Antibody Fv designs against the bacterial regulatory protein MerR

MerR target sequence: MLQTEKRYYSLQIVATTLGVHPQAIRLYEREGLISSMRCGSERYYTISQIERLRVIVQLRQELGVNLAGIEVILHMRDRLQTLSQKADTSPEPGPDFKPPAKITIPIRHES

Starting Fv, numbered sequentially along each chain (H: heavy, L: light; target residues are unprefixed): VH: EVQLLESGGGLVQPGGSLRLSCAASGFTHSSSSMGWVRQAPGKGLEWVSSISYAGYNKYYADSVKGRFTISRDNSKNTLYLQMNSLRAEDTAVYYCAKYPADDDALGQDYWGQGTLVTVSS VL: DIQMTQSPSSLSASVGDRVTITCRASQYLDFDLNWYQQKPGKAPKLLIYSASKLQSGVPSRFSGSGSGTDFTLTISSLQPEDFATYYCQQEGTTPETFGQGTKVEIK

The two are predicted to dock like this:
């Protein structure tokens, strides 16, 4: 198993990269579809949360799936990972996303 | 026109149970988060609970965790609050509220008229 | 939990007055701050969301400002229908929390 340093990306960078309004990302977080770390006034996202967000955006914008349907899809994917026990499956499927920039913040290891 | 109508309030003894319902119309129920906010007589507003679009994510105020359960039936356009182990401090008007369907809006944009729950021996 | 403290707790004003109500959060907020109006015996009504955005159907005499921990609701020219209790609410973290309210009364 390879251990890597956690990287966090700001709300603005994620929103710009994915072509969505920052408030849409905040709505998805309120609904429990993704999660963030807070640092002062800023929200930061891990790579795995960005991959989830990419799936949400693709389903929403490209396939026209409503947010309730997206919730069900993500719930089912999470349940499948739990049944697999060790996350033997590949990382969450989605478009090839490469964030344009990273922000390394003072690490919030307590979360 | 968005309309929310609460029911199920009443008088109950401490330790008792009640189930509140909120009938919704005038919007696509599955496109909005829903919640409950209460107001004790002569007091301010207190958020109680909220539930995600499909109902898989549920959130509670600490004062009600373990005693209250929020749920929704999108096929019936109805929100529920099951209240168990009721206490005197749960006495309040309970409002059903909806969150906006728009991705860029916040707040509870529509509210029901409220239903009174009185917990008294 | 984020505590929301409103100031003042009550105020008296005349029709036409400029009214300012403040709300302070115990922790930093972005723009996740909403304002509500409530009249006796009625449900609350959303006025301002996201700190400064006016809800549809709300008169333009209402405005919101602020960020971080300090937020303000302003009524530029008080009308007879504006005598009510006003609440701020944070929606940035669970549990969502309301201020204790500010009662605006006729002088």
């Amino acid at each position: 198993m390879l251990q890597t340093e956690k990287r966090y990306y700001s709300l603005q960078i994620v929103a710009t990269t994915l072509g969505v309004h920052p408030q849409a990302i905040r709505l998805y977080e309120r609904e429990g579809l993704i999660s963030s770390m807070r640092c002062g006034s800023e929200r930061y996202y891990t790579i795995s949360q960005i991959e989830r967000l990419r799936v949400i955006v693709q389903l929403r914008q490209e396939l026209g799936v409503n947010l309730a349907g997206i919730e069900v899809i993500l719930h089912m994917r999470d349940r499948l990972q739990t049944l697999s026990q060790k996350a033997d499956t590949s990382p969450e499927p989605g478009p090839d996303f490469k964030p344009p920039a990273k922000i390394t913040i003072p690490i919030r290891h307590e979360s | 026109e968005v309309q929310l109508l609460e029911s199920g309030g009443g008088l109950v003894q401490p330790g008792g149970s009640l189930r509140l319902s909120c009938a919704a119309s005038g919007f696509t129920h599955s496109s909005s988060s829903m919640g409950w906010v209460r107001q004790a007589p002569g007091k301010g507003l207190e958020w109680v609970s909220s539930i995600s679009y499909a109902g898989y994510n549920k959130y509670y105020a600490d004062s009600v965790k373990g005693r209250f359960t929020i749920s929704r039936d999108n096929s019936k356009n109805t929100l529920y609050l099951q209240m168990n182990s009721l206490r005197a401090e749960d006495t309040a008007v309970y409002y059903c509220a909806k969150y906006p369907a728009d991705d860029d809006a916040l707040g509870q944009d529509y509210w029901g008229q409220g239903t009174l729950v009185t917990v008294s021996s | 939990d984020i505590q929301m403290t409103q100031s003042p707790s009550s105020l008296s004003a005349s029709v036409g007055d400029r009214v300012t109500i403040t709300c302070r959060a115990s922790q930093y907020l972005d723009f996740d701050l909403n304002w509500y109006q409530q009249k006796p015996g009625k449900a609350p009504k959303l006025l301002i969301y996201s700190a400064s955005k006016l809800q549809s159907g709300v008169p333009s005499r209402f405005s919101g400002s602020g960020s971080g921990t300090d937020f303000t609701l302003t009524i530029s020219s008080l009308q007879p229908e504006d005598f009510a209790t006003y609440y701020c609410q944070q929606e940035g973290t669970t549990p969502e929390t309301f201020g204790q309210g500010t009662k605006v009364e006729i002088k």

All structures and all changes in binding described here were computed, and none was checked by experiment.

The first variant combined H:A54G with L:D32Y. H:A54 had rested against E71 and hydrogen-bonded to it through its backbone, while L:D32 had formed salt bridges with R26 and R43. The variant was predicted to bind far more weakly than the starting design, which remained the current lead. Glycine kept only the backbone bond, and tyrosine lay against R26 without the salt bridges. Lost charge pairing or a looser CDR-H2 loop could have been responsible.

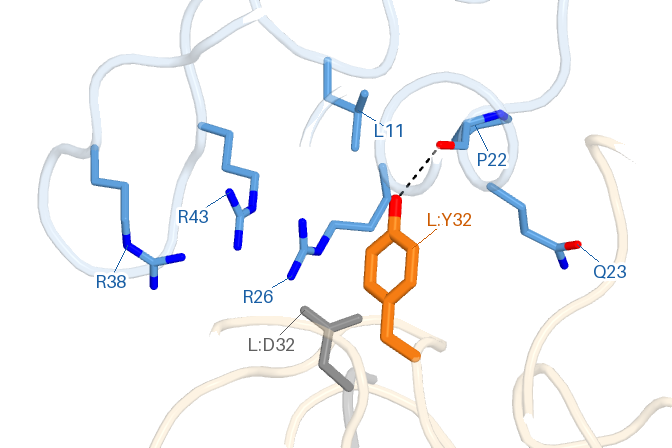
L:D32Y near R26, R38 and R43, with the old side chain gray, the new one orange and target residues blue. Dashes in these pictures mark polar contacts in a single prediction; only those that persist from model to model count as bonds in the text.

H:Y56L was paired with H:Y59W. H:Y56 had lain against E71, V72 and H75, and H:Y59 had grazed R30, E31 and G32. Predicted binding was essentially unchanged, so neither edit was kept. Leucine preserved the contacts of H:Y56, suggesting that this helical patch did not require a ring. Tryptophan sat closer to its neighbours without evident benefit.

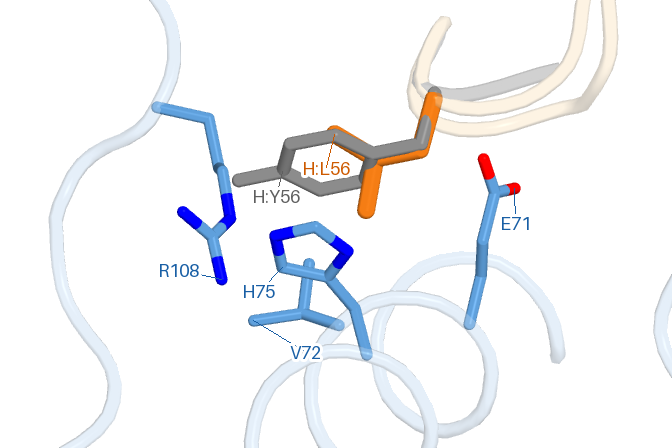
H:Y56L beside E71, V72 and H75.

Next came H:N57R and L:Y28N. H:N57 had hydrogen-bonded to the E31 backbone and touched G32, and L:Y28 had leaned on S41. The calculation disfavored the pair. Arginine lost the hydrogen bond and formed no salt bridge, while asparagine still reached S41. The long arginine may have fitted poorly, although it was not tested alone.

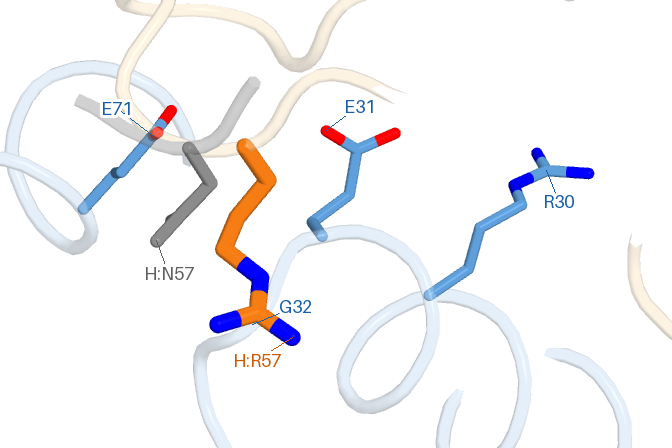
H:N57R with R30, E31, G32 and E71.

H:Y53D and H:A54I changed adjacent CDR-H2 residues, the tyrosine touching E31, L67 and A68 and the alanine touching E71. This variant performed about as well as the current lead in silico and was set aside. Aspartate put a negative charge near E31 and E71, while isoleucine spread across A68, E71 and V72. Added nonpolar contact may have offset the repulsion.

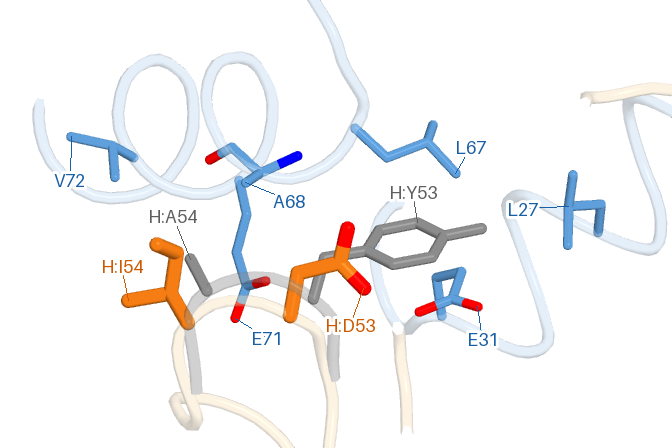
H:Y53D and H:A54I among E31, L67, A68, E71 and V72.

H:A54K and H:G55N replaced two small residues whose backbones bonded to E71. The calculation strongly disfavored them. Lysine reached A68, E71 and V72 but made no salt bridge, and asparagine lost the backbone bond. Glycine permits backbone shapes that most residues resist, so the turn may have been strained, or the lysine's charge may have been poorly accommodated.

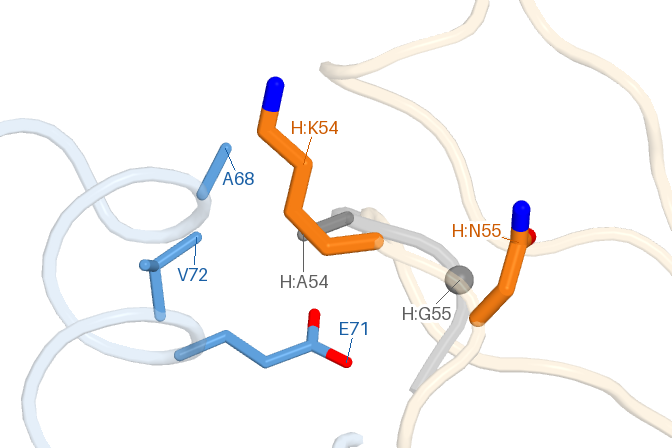
H:A54K and H:G55N near A68, E71 and V72.

In the light chain, L:D30E altered a salt-bridge partner of R43, and L:S50D altered a residue with no lasting target contact. The calculation showed no clear preference, and the current lead stood. Glutamate lost R43, while the new aspartate paired with R26, so the gain and loss plausibly cancelled.

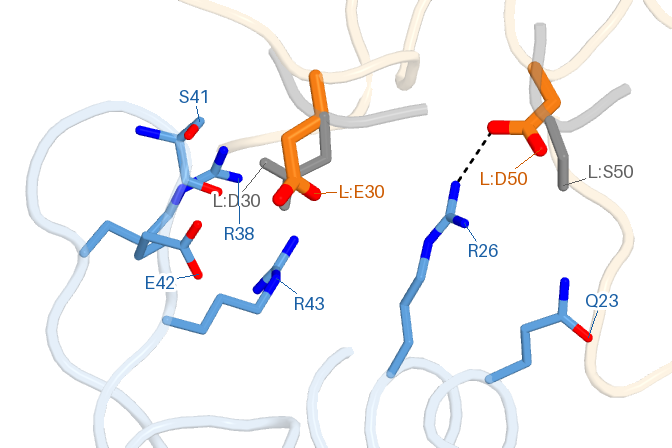
L:D30E and L:S50D with R26, R38, S41 and R43.

In CDR-H3, H:Y99F accompanied H:D103P. H:Y99 had only brushed R30, and H:D103 had rested on L27. The variant outperformed the starting design in silico, and both edits were carried forward in the new current lead. Phenylalanine made no stable contact, but proline covered Q23, A24 and L27. H:D102 also gained a salt bridge with R60, and L:F31 reached L11. Proline probably suited this largely nonpolar helix face and may have stiffened the loop, though its contribution was not isolated.

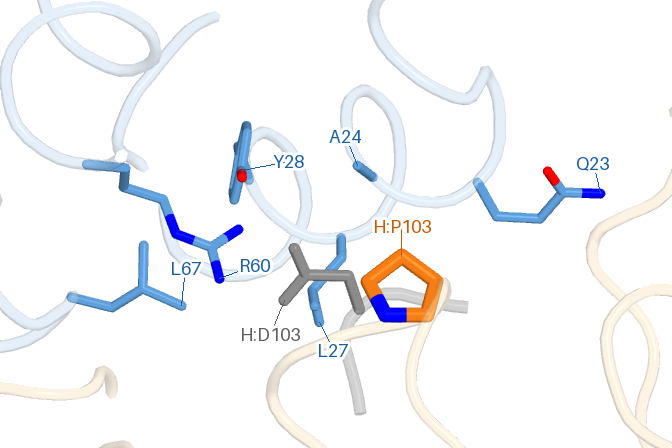
H:D103P with Q23, A24, L27 and R60.

H:D102G and L:E91D changed the acidic partners of R60 and R30, respectively; L:E91 had also bonded to R26 through its backbone. Predicted binding was much weaker than for the current lead. Both residues lost their salt bridges, and L:D32 lost its own with R30. Aspartate retained the charge of glutamate but was apparently too short to engage R30.

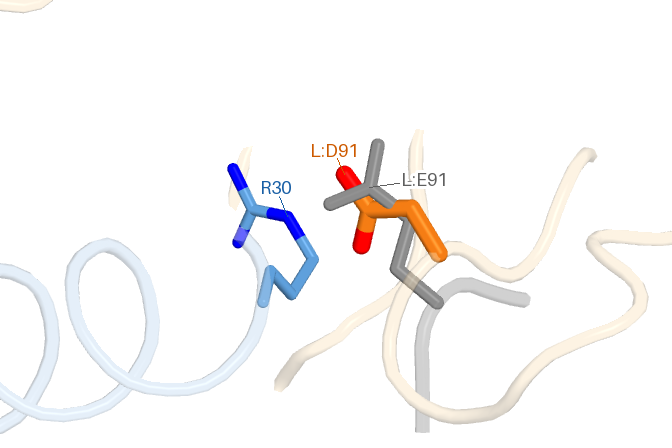
L:E91D beside R30.

H:P103A was tried with L:G92F. The proline had covered Q23, A24 and L27, and the glycine backbone had bonded to R26 and R43. This variant underperformed in silico. Alanine made only faint contact, while phenylalanine kept the backbone bonds and lay against R43, which lost its salt bridge with L:D32. A bulky, uncharged ring may have suited this basic patch poorly.

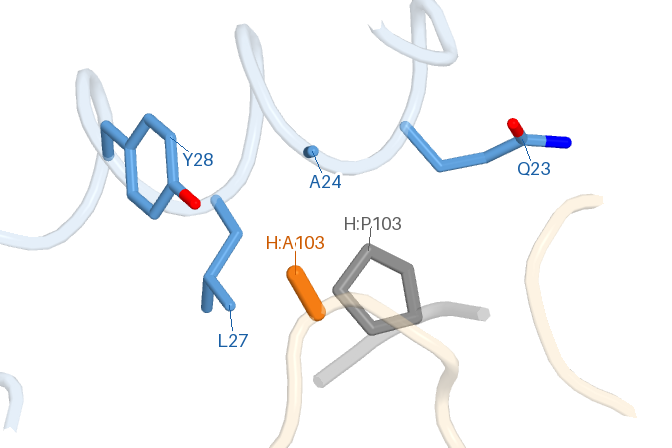
H:P103A near Q23, A24 and L27.

H:Y53P and L:F31S replaced two aromatic residues. H:Y53 had touched E31, L33, L67 and A68, with backbone bonds to E31 and E71, while L:F31 had nestled against L11, P22, Q23 and R26. The pair was predicted to bind more weakly. Proline, which has no backbone amide hydrogen, lost those bonds, and serine lost steady contact with the target. Either change could have explained the decline.

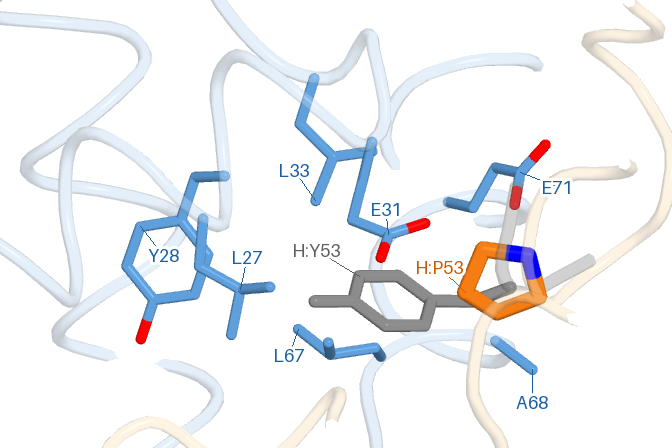
H:Y53P among E31, L33, L67, A68 and E71.

Another variant combined H:S31K, at a residue skimming N66 and A68, with H:Y56S, at the tyrosine covering E71, V72 and H75. It underperformed by a wide margin in silico. The complex could not be modelled reliably, so no new contacts could be assigned.

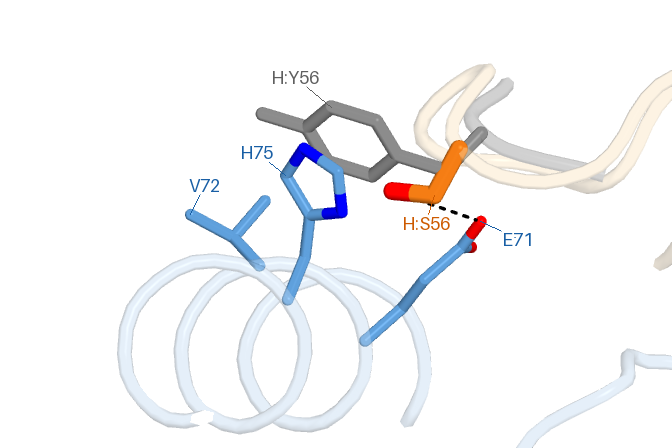
H:Y56S with E71, V72 and H75.

H:Y56S was then paired with H:D102S, which changed the salt-bridge partner of R60. This combination was also heavily disfavored by the calculation, and its placement on the target was uncertain. Given that leucine had been tolerated, the shared edit suggested that H:56 needed nonpolar bulk, although serine was never tested there alone.

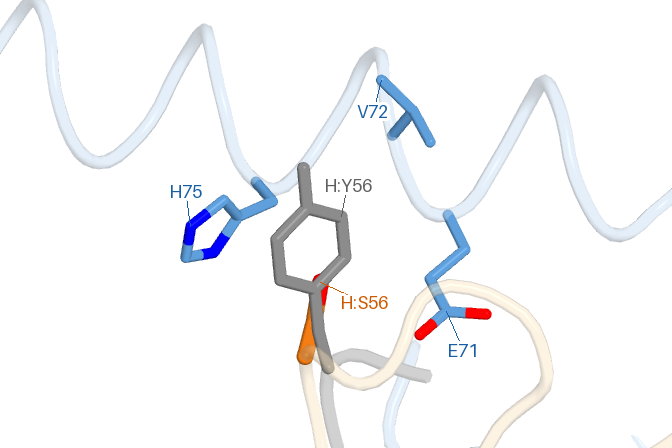
H:Y56S near the target's E71, V72 and H75.

H:A54S and H:D104K changed an alanine touching A68 and E71 and an aspartate at the fringe of H21. The variant was predicted to bind far more weakly. No dependable structure emerged to explain this, though an added positive charge could have been unwelcome near the target's arginines.

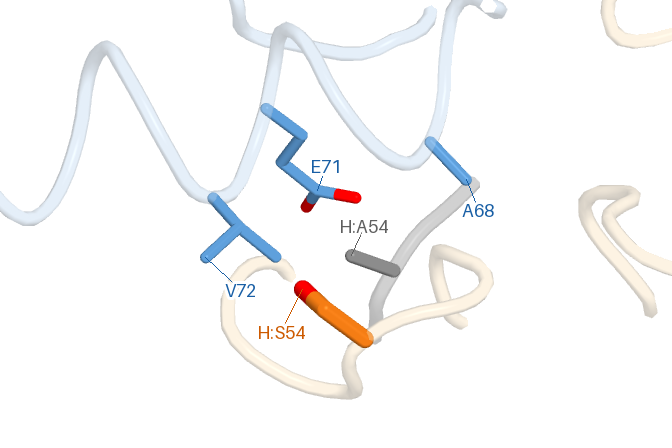
H:A54S with A68, E71 and V72.

In CDR-L1, L:Y28N was combined with L:D30L. In the current lead, L:Y28 had touched S41 and bonded to R38 through its backbone, while L:D30 had just grazed L11. Predicted binding hardly moved, and neither edit was adopted. Asparagine kept S41 but lost R38, and leucine remained peripheral, suggesting that both positions were tolerant.

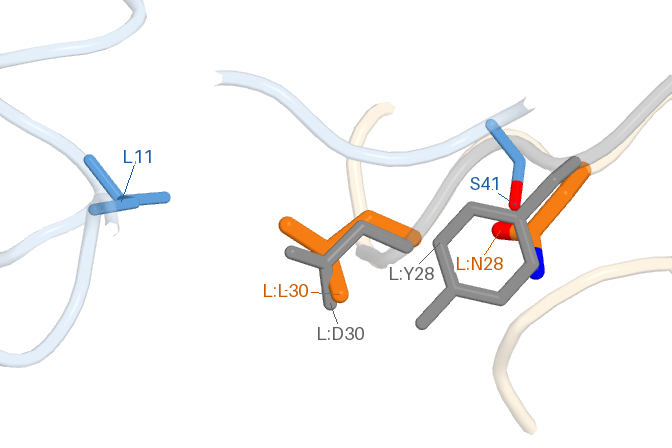
L:Y28N and L:D30L near L11 and S41.

H:P103A returned alongside L:Y28E, changing the proline against Q23, A24 and L27 and the tyrosine by R38 and S41. The variant roughly matched the current lead in silico and was not kept. Alanine retained A24, glutamate hydrogen-bonded to the S41 backbone, and H:Y59 bonded to the G32 backbone. Either these bonds compensated for the proline, or the earlier decline with H:P103A owed more to L:G92F.

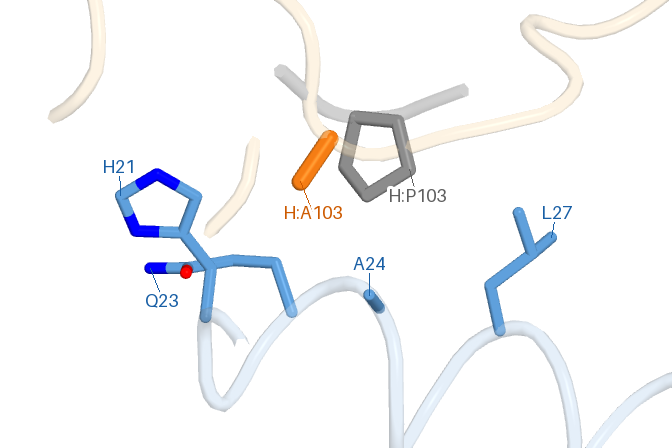
H:P103A with H21, Q23, A24 and L27.

H:Y53M was combined with L:G92D. The tyrosine had lain among E31, L33, L67 and A68, and the glycine had offered only backbone bonds to R26 and R43. This variant was predicted to bind more tightly and became the current lead, with both edits retained. Methionine kept the backbone bonds to E31 and E71 and most of the tyrosine's contacts. Aspartate added salt bridges with R38 and R43, although L:D32 lost R43. Better charge pairing was a likely reason, but the edits were not separated.

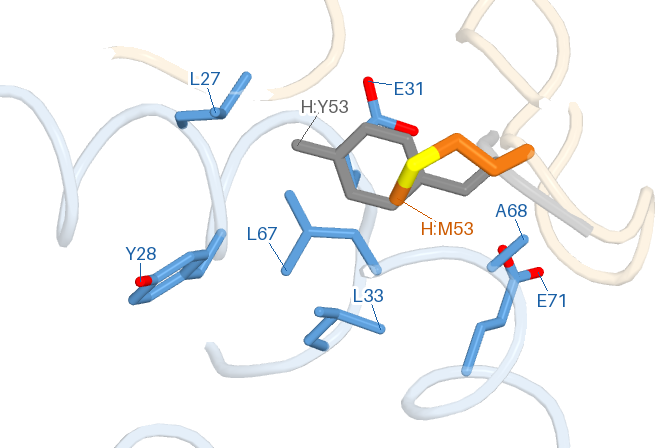
H:Y53M among E31, L33, L67, A68 and E71.

H:N57I and L:D32Y changed the asparagine bonded to the E31 backbone and the aspartate now paired with R26 and R30. The calculation rated the variant about level with the current lead, which was retained. Isoleucine touched G32 and E71, and tyrosine lay along both arginines. L:D92 picked up R26, and L:T93 bonded to R38 and R43, perhaps making L:D32 more dispensable than in the starting design. The salt bridge from H:D102 to R60 was lost.

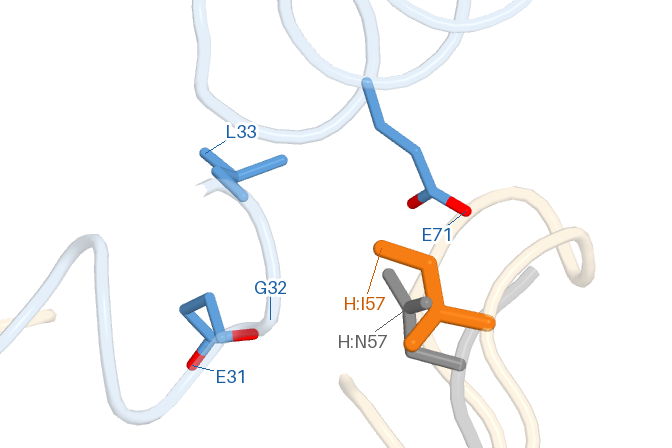
H:N57I beside E31, G32 and E71.

H:N57I was also paired with H:A101T, changing that same asparagine and an alanine lightly touching L27 and L67. The variant fell far behind the current lead in silico. Isoleucine touched only G32, threonine made marginal contacts, H:M53 lost its backbone bond to E31, and H:P103 left R60. The branched threonine may have disturbed CDR-H3, but the contacts did not fully explain so large a drop.

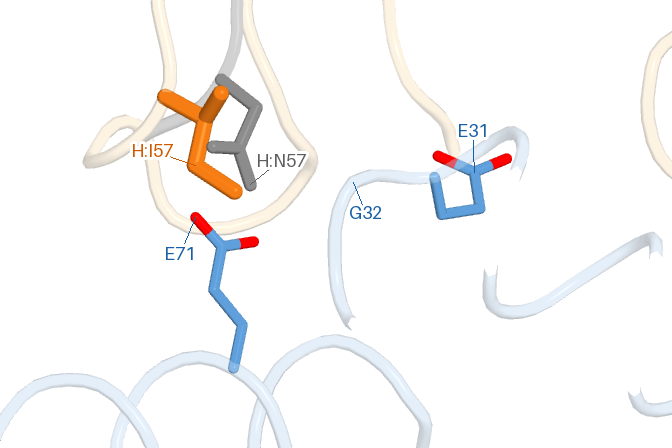
H:N57I with E31, G32 and E71.

The best design overall carried H:Y53M, H:Y99F, H:D103P and L:G92D. It was predicted to bind far more tightly than the starting design, with moderate confidence in the modelled interface.

Final sequence: VH: EVQLLESGGGLVQPGGSLRLSCAASGFTHSSSSMGWVRQAPGKGLEWVSSISMAGYNKYYADSVKGRFTISRDNSKNTLYLQMNSLRAEDTAVYYCAKFPADPDALGQDYWGQGTLVTVSS VL: DIQMTQSPSSLSASVGDRVTITCRASQYLDFDLNWYQQKPGKAPKLLIYSASKLQSGVPSRFSGSGSGTDFTLTISSLQPEDFATYYCQQEDTTPETFGQGTKVEIK

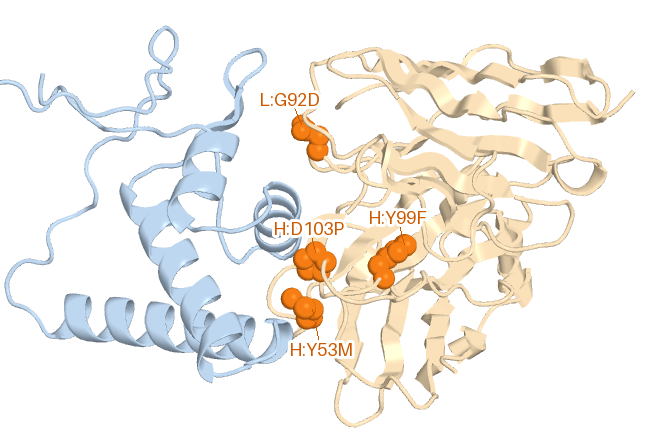
The final complex, with the target pale blue, the binder pale orange and side chains that differ from the start as orange spheres.

Overall, the predictions favored acidic residues facing the target's arginines: L:D30 and L:D92 at R38 and R43, L:D32 at R26 and R30, a full-length glutamate at L:91 for R30, and H:D102 and H:D104 at R60. They favored nonpolar contact from L:F31 at L11 and P22, H:P103 at A24 and L27, H:M53 at L67 and A68, and tyrosine or leucine at H:56 against V72 and H75. Around E31 and E71, the favored designs kept hydrogen bonds from H:S33, H:S52, H:N57 and the CDR-H2 backbone. L:28 and L:30 appeared tolerant of change.

The calculations argued against variants with added lysine or arginine, serine at H:56 or L:31, proline at H:53, threonine at H:101 or phenylalanine at L:92, and those that removed H:D102 or shortened L:E91. Because every edit came with a partner, these preferences remained inferences from pairs.